# A nanobody against the helical surface of flagellar FliJ

The target was the flagellar protein FliJ from Alcaligenaceae: MINAGTLDTLVDLARQAAEKAGLHLRRLADERLGAEQQLAMLHSYRQDYMLRLQNTIENGVSASNYQNFRRFIDTLDAAILQQNKALAHMEGRIRESQRHWNERQRQLNAYEALATRRQCLVRDRQARAEQRLYDEAAANAYRRHLHPLS

The starting binder was a nanobody (VHH): QVQLVESGGGLVQAGGSLRLSCAASERLSSRVALGWFRQAPGKEREFVAAILWSTGVADYADSVKGRFTISRDNNKNTISLQMNSLKPEDTAVYYCAAGRKFGFLSLEEDYDHWGQGTQVTVSS

In silico complex, binder last:
């Protein structure tokens, strides 16, 4: 039989583990959000660069400036590709972290259920013991009433 | 109004290295880019390197590519230019500049705030 102190310790440890897993998952989700924002900024800047390049060509541009603008668009495209690869990797890490958190949550729920059941059993034993003591005291008091010391 | 302060210039022998730094007086999140331009005696100011503030993506002039590296520190509102394998042709006053939103990195007219400049001299 697991004593109350040991079970309480196991519940507390399971709660701490679930909390730690939850914080890790939240940190990964925040990292993904940041990476998604970076990707959106890169796409926006690339789009603005392309529009300005088209306008600059229509209004005249030096060969040097045109080549610099074209090469930087290639640099932006390389950065976008790298960011997409990073996001794909992050999705895998988040999926694994979610699974891990779910496992810790299930462990915590299991220990909490055991603790609840044990408390019910302890309370039931205490209530029965108190009823027996009450019944004995009442019986003793009744006997003393019927047979006073003489 | 943003103020830009350069540091790190000096005299160095050919083949040597210098690290320039530029500190901004205000948070730079509203700017597209910070960059470095340089002006040698008797020449027009030319693009050296710039970095997109929000993403860290950088661009470089062909003459410095592979030798210079621009970096940023968002926490300190600074950019740095690591200059390696310096040549006498790199001798110039180096200016830090802050670009307006949606500006081209290599285009001088898209930068509306400029530092006072720092002298870099590369001796043979």
């Amino acid at each position: 039989m697991i004593n109350a102190g040991t079970l309480d310790t196991l519940v507390d440890l399971a709660r701490q583990a679930a909390e730690k897993a939850g914080l890790h998952l939240r940190r990964l989700a925040d990292e993904r959000l940041g990476a998604e924002q970076q990707l959106a900024m890169l796409h926006s800047y690339r789009q603005d660069y392309m529009l300005r390049l088209q306008n600059t060509i229509e209004n005249g541009v030096s060969a040097s400036n045109y080549q610099n603008f074209r090469r930087f668009i290639d640099t932006l495209d390389a950065a976008i590709l790298q960011q997409n690869k990073a996001l794909a990797h992050m999705e895998g890490r988040i999926r694994e972290s979610q699974r891990h958190w779910n496992e810790r949550q299930r462990q915590l729920n299991a220990y909490e259920a055991l603790a609840t059941r044990r408390q019910c059993l302890v309370r039931d034993r205490q209530a029965r013991a108190e009823q027996r003591l009450y019944d004995e005291a009442a019986a003793n008091a009744y006997r003393r009433h019927l047979h006073p010391l003489s | 109004q943003v103020q830009l302060v350069e540091s790190g210039g000096g005299l160095v022998q050919a083949g040597g290295s210098l690290r320039l730094s530029c500190a901004a007086s205000e948070r730079l999140s509203s700017r597209v880019a910070l960059g470095w331009f340089r002006q040698a005696p008797g020449k027009e100011r030319e693009f050296v390197a710039a970095i997109l503030w929000s993403t860290g993506v950088a661009d470089y002039a062909d003459s410095v590519k592979g030798r210079f590296t621009i970096s940023r520190d968002n926490n300190k509102n600074t950019i740095s230019l690591q200059m390696n394998s310096l040549k006498p042709e790199d001798t110039a006053v180096y200016y830090c500049a802050a670009g307006r939103k949606f500006g081209f990195l290599s285009l001088e007219e898209d930068y509306d705030h400029w530092g006072q400049g720092t002298q870099v001299t590369v001796s043979s």

The site was a helical surface built around FliJ Tyr45, Tyr49, Phe69 and Phe72. Met41, Leu42 and Leu76 extended this nonpolar patch, while Gln38, Asp48, Arg52 and Arg71 offered polar partners. In the starting nanobody, CDR2 lay across FliJ Met41, Leu42, Tyr45 and Phe72, and CDR3 set its Phe104 against FliJ Tyr49, Arg52 and Phe69. Numbering is sequential along each chain and follows no antibody scheme.

All structures and outcomes here are computed predictions, unverified by experiment. Each candidate was made from, and compared with, the best design so far, called the reference.

## CDR3 and the aromatic patch

The first candidate combined G103Q, L105V and D110L and ranked far lower than the start. In the nanobody, Gly103 had made a backbone hydrogen bond to FliJ Tyr45, Leu105 had rested on Phe72, and Asp110 had formed a salt bridge with Arg52. The mutant could not be placed reliably on the target. Crowding at the glycine or loss of the charge pair could have contributed, but the effects could not be separated.

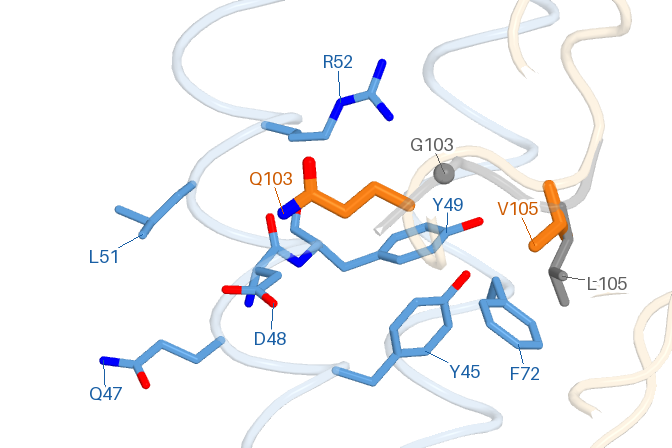
L105V and G103Q are overlaid on the earlier pose near FliJ Tyr45, Tyr49, Arg52 and Phe72, with old side chains gray, new ones orange and target residues blue. Throughout, dashed lines are the polar contacts of just the one model drawn; only those that persist from model to model count as bonds in the text.

L105P alone was predicted to strengthen binding and became the reference. Proline kept the leucine's contact with FliJ Phe72. Elsewhere, the binder's Gly103 gained a backbone hydrogen bond to Tyr49, its Thr55 reached Met41 and its Val57 reached Leu76, although its Ser54 lost a backbone bond to Gln38. Proline restricts the backbone, so it may have held CDR3 in a suitable shape while still offering a nonpolar ring to the phenylalanine.

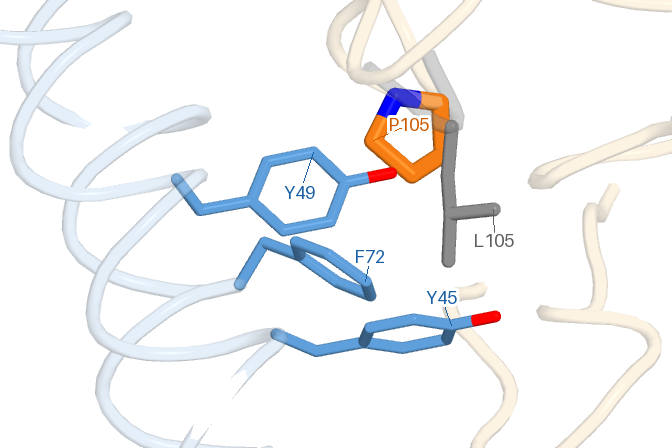
L105P is shown with FliJ Tyr45, Tyr49 and Phe72.

## Around FliJ Tyr45 and Tyr49

V32I, in CDR1, was predicted to weaken binding. The valine had only grazed FliJ Tyr49, and isoleucine made no consistent contact with the target. So small a change in contacts did not explain the loss.

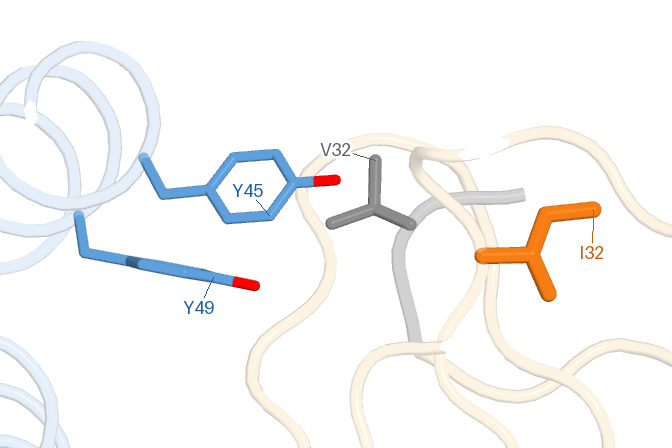
V32I is shown near FliJ Tyr45 and Tyr49.

The CDR2 mutation L52F ranked far below the reference. The binder's Leu52 had fitted among FliJ Tyr45, Tyr49 and Phe72, whereas the phenylalanine variant had no dependable docking position. An aromatic patch does not necessarily welcome another ring, and this space was probably better shaped for the smaller, branched leucine.

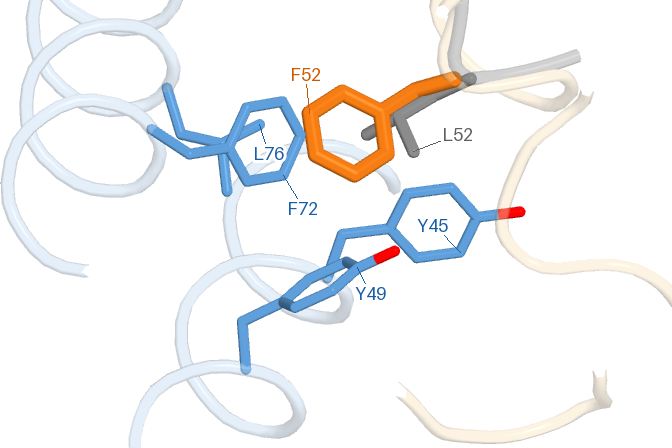
L52F is overlaid on the earlier pose among FliJ Tyr45, Tyr49, Phe72 and Leu76.

Together, G103M, F104M and P105N were predicted to be severely damaging. The binder's Gly103 had bonded through its backbone to FliJ Tyr49, its Phe104 had lain against Tyr49, Arg52, Leu53 and Phe69, and its Pro105 had covered Phe72. No convincing complex remained. The candidate gave up a broad aromatic surface along with the two residues most likely to shape the turn around it.

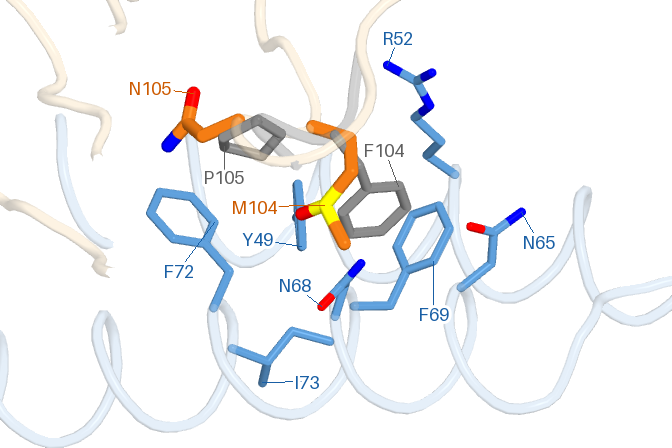
F104M and P105N are shown with FliJ Tyr49, Arg52, Phe69 and Phe72.

A candidate carrying T55W, G103W and P105Q ranked much lower. The binder's Thr55 had touched FliJ Met41, Leu42 and Tyr45 and made a backbone hydrogen bond to Gln38, while the two CDR3 residues had engaged Tyr49 and Phe72. The new binding geometry was uncertain. Tryptophans may have been too bulky for these positions, though the proline was removed as well.

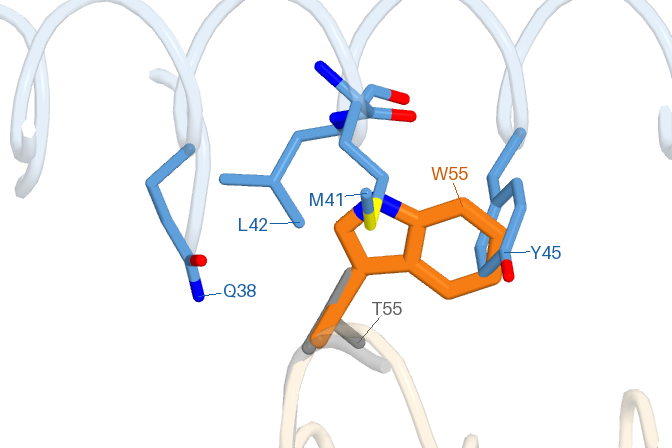
T55W is overlaid on the earlier pose beside FliJ Gln38, Met41, Leu42 and Tyr45.

## CDR2 and the surface from Met41 to Phe72

D59E with P105V was predicted to diminish binding. The binder's Glu59 still touched FliJ Phe72, but it hydrogen-bonded to Thr75 in place of the aspartate's salt bridge with Arg71. Val105 also stayed on Phe72, yet the nearby Gly103 lost its backbone bond to FliJ Tyr49. That bond had appeared with the proline, which fitted a role for Pro105 in shaping the loop, although either mutation could have caused the decline.

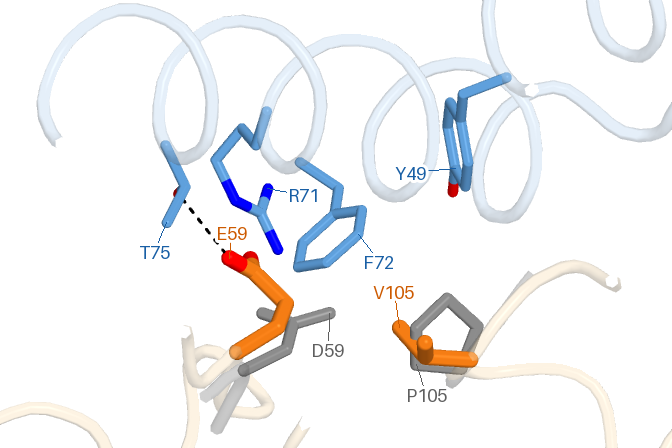
D59E and P105V are shown with FliJ Tyr49, Arg71, Phe72 and Thr75.

The candidate with T55V and F102Q was predicted to bind more tightly, and both mutations were carried forward. Val55 kept the threonine's contacts with FliJ Met41, Leu42 and Tyr45, without the backbone bond to Gln38. Exchanging a hydroxyl for a methyl plausibly suited those nonpolar neighbours. The binder's Phe102 had touched Tyr45, Asp48 and Tyr49; glutamine stayed on Asp48 and made a backbone hydrogen bond to Arg52. The binder's Arg31 also gained a hydrogen bond to FliJ Ser44. Neither mutation was tested alone, so the credit belonged to the pair.

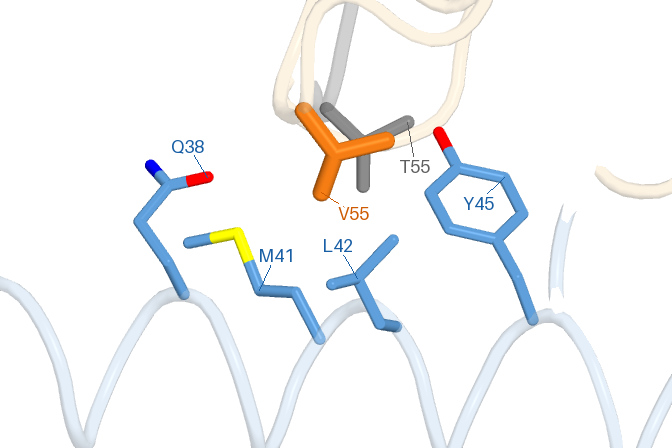
T55V is shown with FliJ Gln38, Met41, Leu42 and Tyr45.

A58T was predicted to be tolerated, with no clear gain, and was not kept. Alanine and threonine alike only brushed FliJ Phe72 and Thr75, which suggested that this side chain contributed little to the interface.

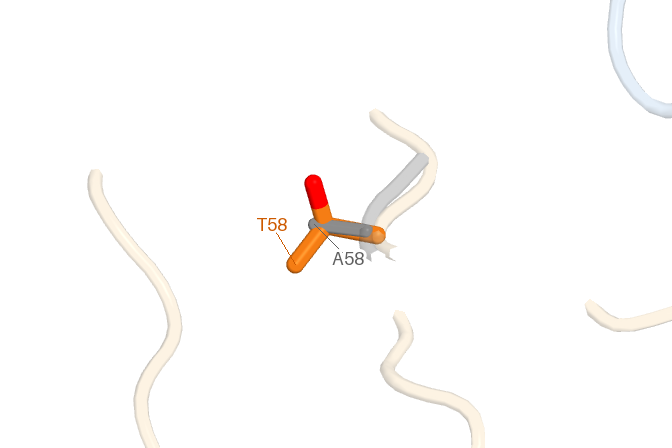
A58T is shown with no FliJ residue close enough to be drawn.

Combining S30N, V57N and D59E was predicted to weaken binding greatly. In the reference, Ser30 had made a backbone hydrogen bond to FliJ Tyr45, Val57 had sat against Phe72 and Leu76, and Asp59 had touched Phe72. The candidate found no well-defined position. A polar amide at binder position 57 would be costly to bury against such greasy partners, but that was only one possible cause.

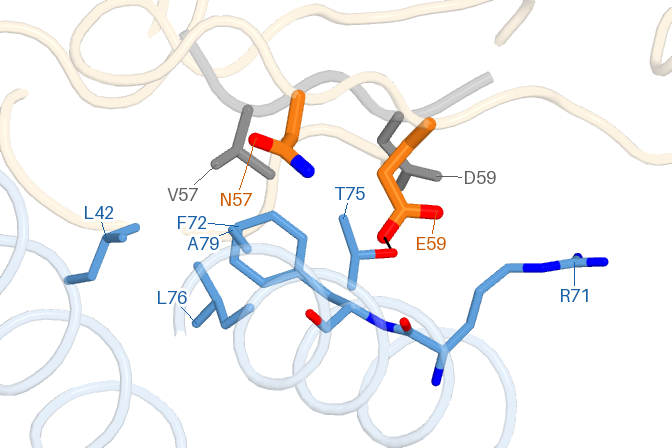
V57N and D59E are shown near FliJ Arg71, Phe72, Thr75 and Leu76.

## The rim of the site

S30D paired with P105S ranked far lower. The binder's Asp30 lost the backbone bond to FliJ Tyr45, and its Ser105 merely skimmed Tyr49 where proline had pressed on Phe72. The contacts of binder Arg31 with Ser44 and binder Val57 with Leu76 disappeared too. Relief of a possible repulsion between binder Arg100 and FliJ Arg52 evidently did not compensate. Such scattered losses suggested that the nanobody sat differently.

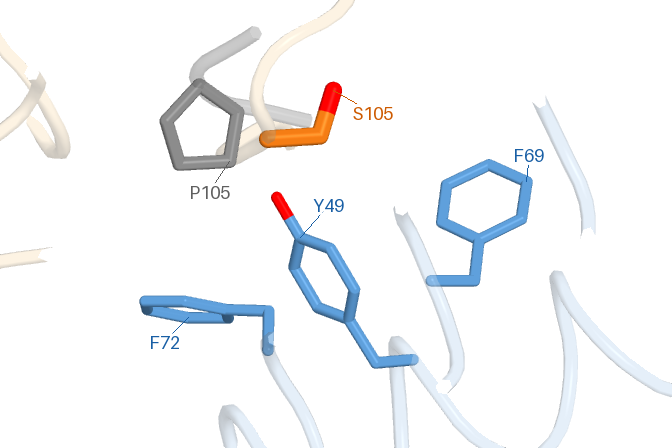
P105S is shown with FliJ Tyr49, Phe69 and Phe72.

S54L, V57A and S106Y together were predicted to diminish binding sharply. Leu54 kept a backbone bond to FliJ Gln38 and touched Met41, but lacked the serine's hydrogen bond to Tyr45. Ala57 gave up Phe72 and Leu76 for glancing contact with Thr75 and Ala79. Tyr106, replacing a serine that had hardly reached FliJ Asn68, lay against Asn68, Arg71 and Phe72 and hydrogen-bonded to the target backbone. The binder's Val32 gained contact with Tyr45, but its Arg31 lost Ser44 and Asp48, and its Val55 lost Met41. The new contacts apparently could not repay the loss of established ones.

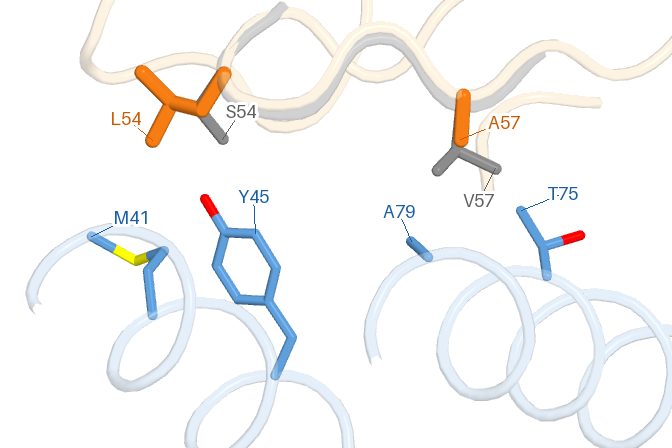
S54L and V57A are shown near FliJ Met41, Tyr45, Thr75 and Ala79, with the old binder overlaid on the new pose.

S54A left the ranking essentially unchanged, and the reference stood. Alanine traded the serine's hydrogen bonds to FliJ Gln38 and Tyr45 for contact with Met41, while the binder's Gln102 gained a hydrogen bond to Asp48. The serine's polar contacts therefore seemed replaceable.

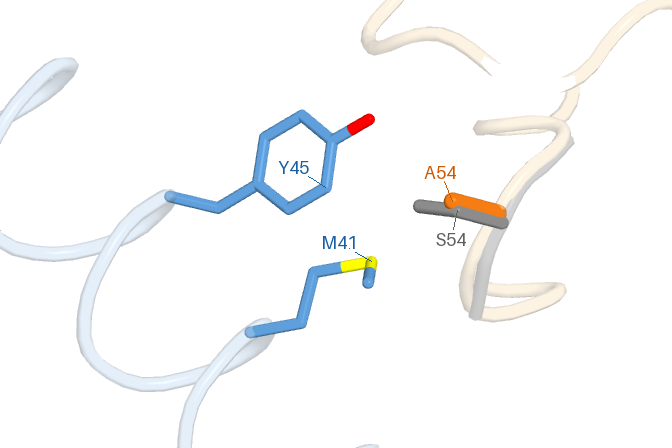
S54A is shown beside FliJ Met41 and Tyr45.

The candidate with S30Y, R31M and S54E ranked about level with the reference and was not adopted. Both CDR1 positions disengaged, losing hydrogen bonds to FliJ Tyr45 and Ser44 and a salt bridge with Asp48. Glu54 preserved the bonds to Gln38 and Tyr45 and added contact with Met41. The binder's Val32, Tyr60 and Gln102 picked up interactions with Tyr45, Arg71 and Asp48, respectively, and its Arg100 no longer lay close to Arg52. Either these changes balanced the losses, or the CDR1 contacts had been worth little.

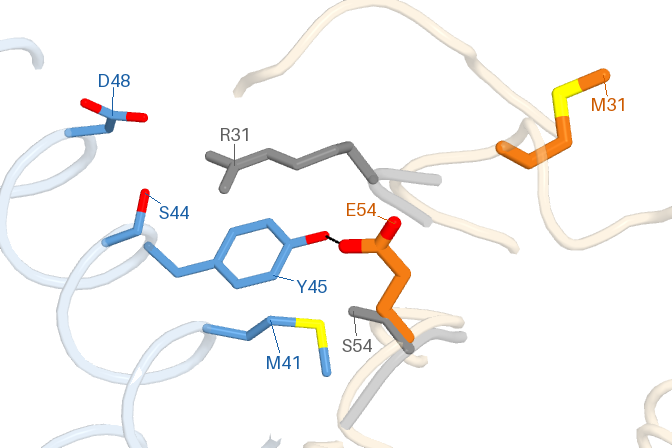
S54E and R31M are shown with FliJ Met41, Ser44, Tyr45 and Asp48.

## FliJ Asp48, Arg52 and the neighbouring aromatics

V32I, K101R and D110S were jointly predicted to boost binding, and this candidate became the reference. The binder's Lys101 had made no lasting contact, but arginine lay along FliJ Tyr45, Asp48 and Tyr49 and formed a salt bridge with Asp48. Its flat, charged guanidinium group suits a carboxylate flanked by aromatic rings, although here it also approached the like charge of FliJ Arg52. The binder's Val57 gained Thr75 and its Phe104 gained Ile73, while its Gln102 left Asp48 and its Arg100 moved clear of Arg52.

Ser110 gave up the salt bridge with FliJ Arg52, and Ile32, unfavorable on its own earlier, stayed off the target. Arg101 was thus the likeliest source of the gain, though no candidate isolated it.

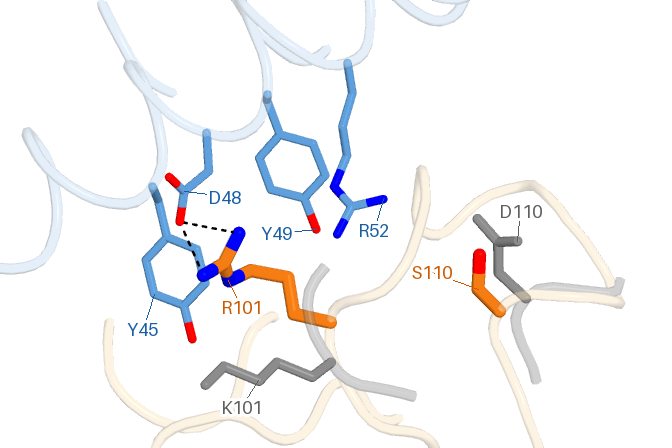
K101R and D110S are shown with FliJ Tyr45, Asp48, Tyr49 and Arg52.

With L52F and S54I, the nanobody was predicted to bind much more weakly. Its Leu52 had contacted FliJ Tyr45 and Phe72, and its Ser54 had engaged Gln38, Met41 and Tyr45. No trustworthy arrangement emerged for the mutant. Since L52F alone had behaved the same way and position 54 had accepted other residues, the phenylalanine was the stronger suspect.

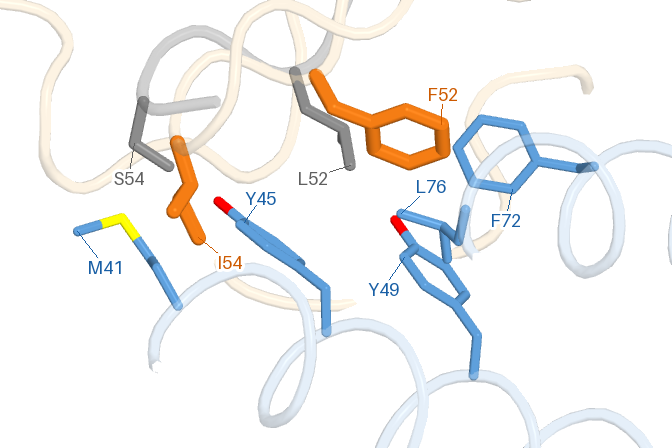
L52F and S54I are overlaid on the earlier pose near FliJ Met41, Tyr45, Tyr49 and Phe72.

S30R with S106L ranked far below the reference. The binder's Ser30 had made a backbone bond to FliJ Tyr45, and its Ser106 had only just reached Phe69. The mutant could not be positioned with confidence, and those modest contacts did not explain so large a drop. A larger residue beside Pro105 might have disturbed CDR3, but position 106 was never changed alone.

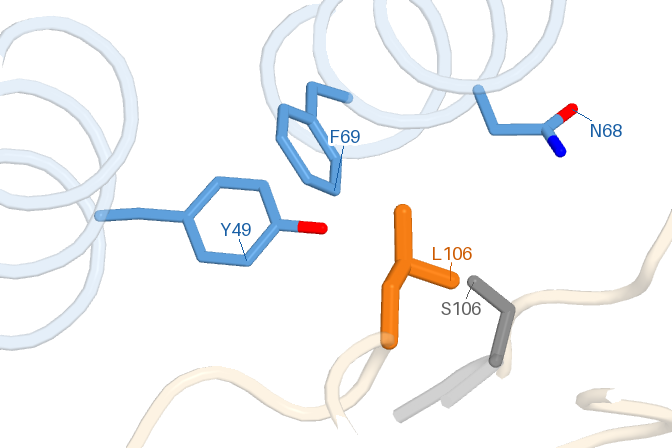
S106L is shown near FliJ Tyr49, Asn68 and Phe69.

## The whole interface

The best design carried V32I, T55V, K101R, F102Q, L105P and D110S. It ranked far higher than the start, and its interface was predicted with moderate confidence.

Its sequence was: QVQLVESGGGLVQAGGSLRLSCAASERLSSRIALGWFRQAPGKEREFVAAILWSVGVADYADSVKGRFTISRDNNKNTISLQMNSLKPEDTAVYYCAAGRRQGFPSLEESYDHWGQGTQVTVSS

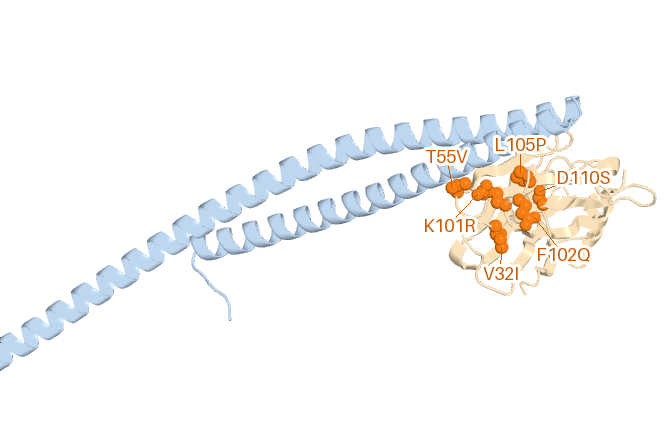
The whole final complex is shown with FliJ pale blue, the nanobody pale orange and the side chains that differ from the start as orange spheres.

The predictions favored a binder that covered FliJ's aromatic patch with closely fitted nonpolar side chains. In CDR2, that meant leucine at 52 against Tyr45 and Phe72, valine at 55 against Met41, Leu42 and Tyr45, and valine at 57 against Phe72, Thr75 and Leu76. In CDR3, it meant glycine at 103 with its backbone bonded to Tyr49, phenylalanine at 104 spread across Tyr49, Leu53, Phe69, Phe72 and Ile73, and proline at 105 on Tyr49 and Phe72. The proline was the only mutation that ranked higher on its own. Around this core, the favored design paired its Arg101 with FliJ Asp48 and its Gln102 backbone with Arg52. Its Leu107 on Phe69 and its Asp62 salt bridge with Arg71 were never tested.

Binder positions 54 and 58 allowed some variation, and a salt bridge from position 110 was not essential. The predictions argued against phenylalanine at 52, and against combinations that replaced Gly103 or Pro105, made Val57 smaller or polar, or put a bulky side chain at 106.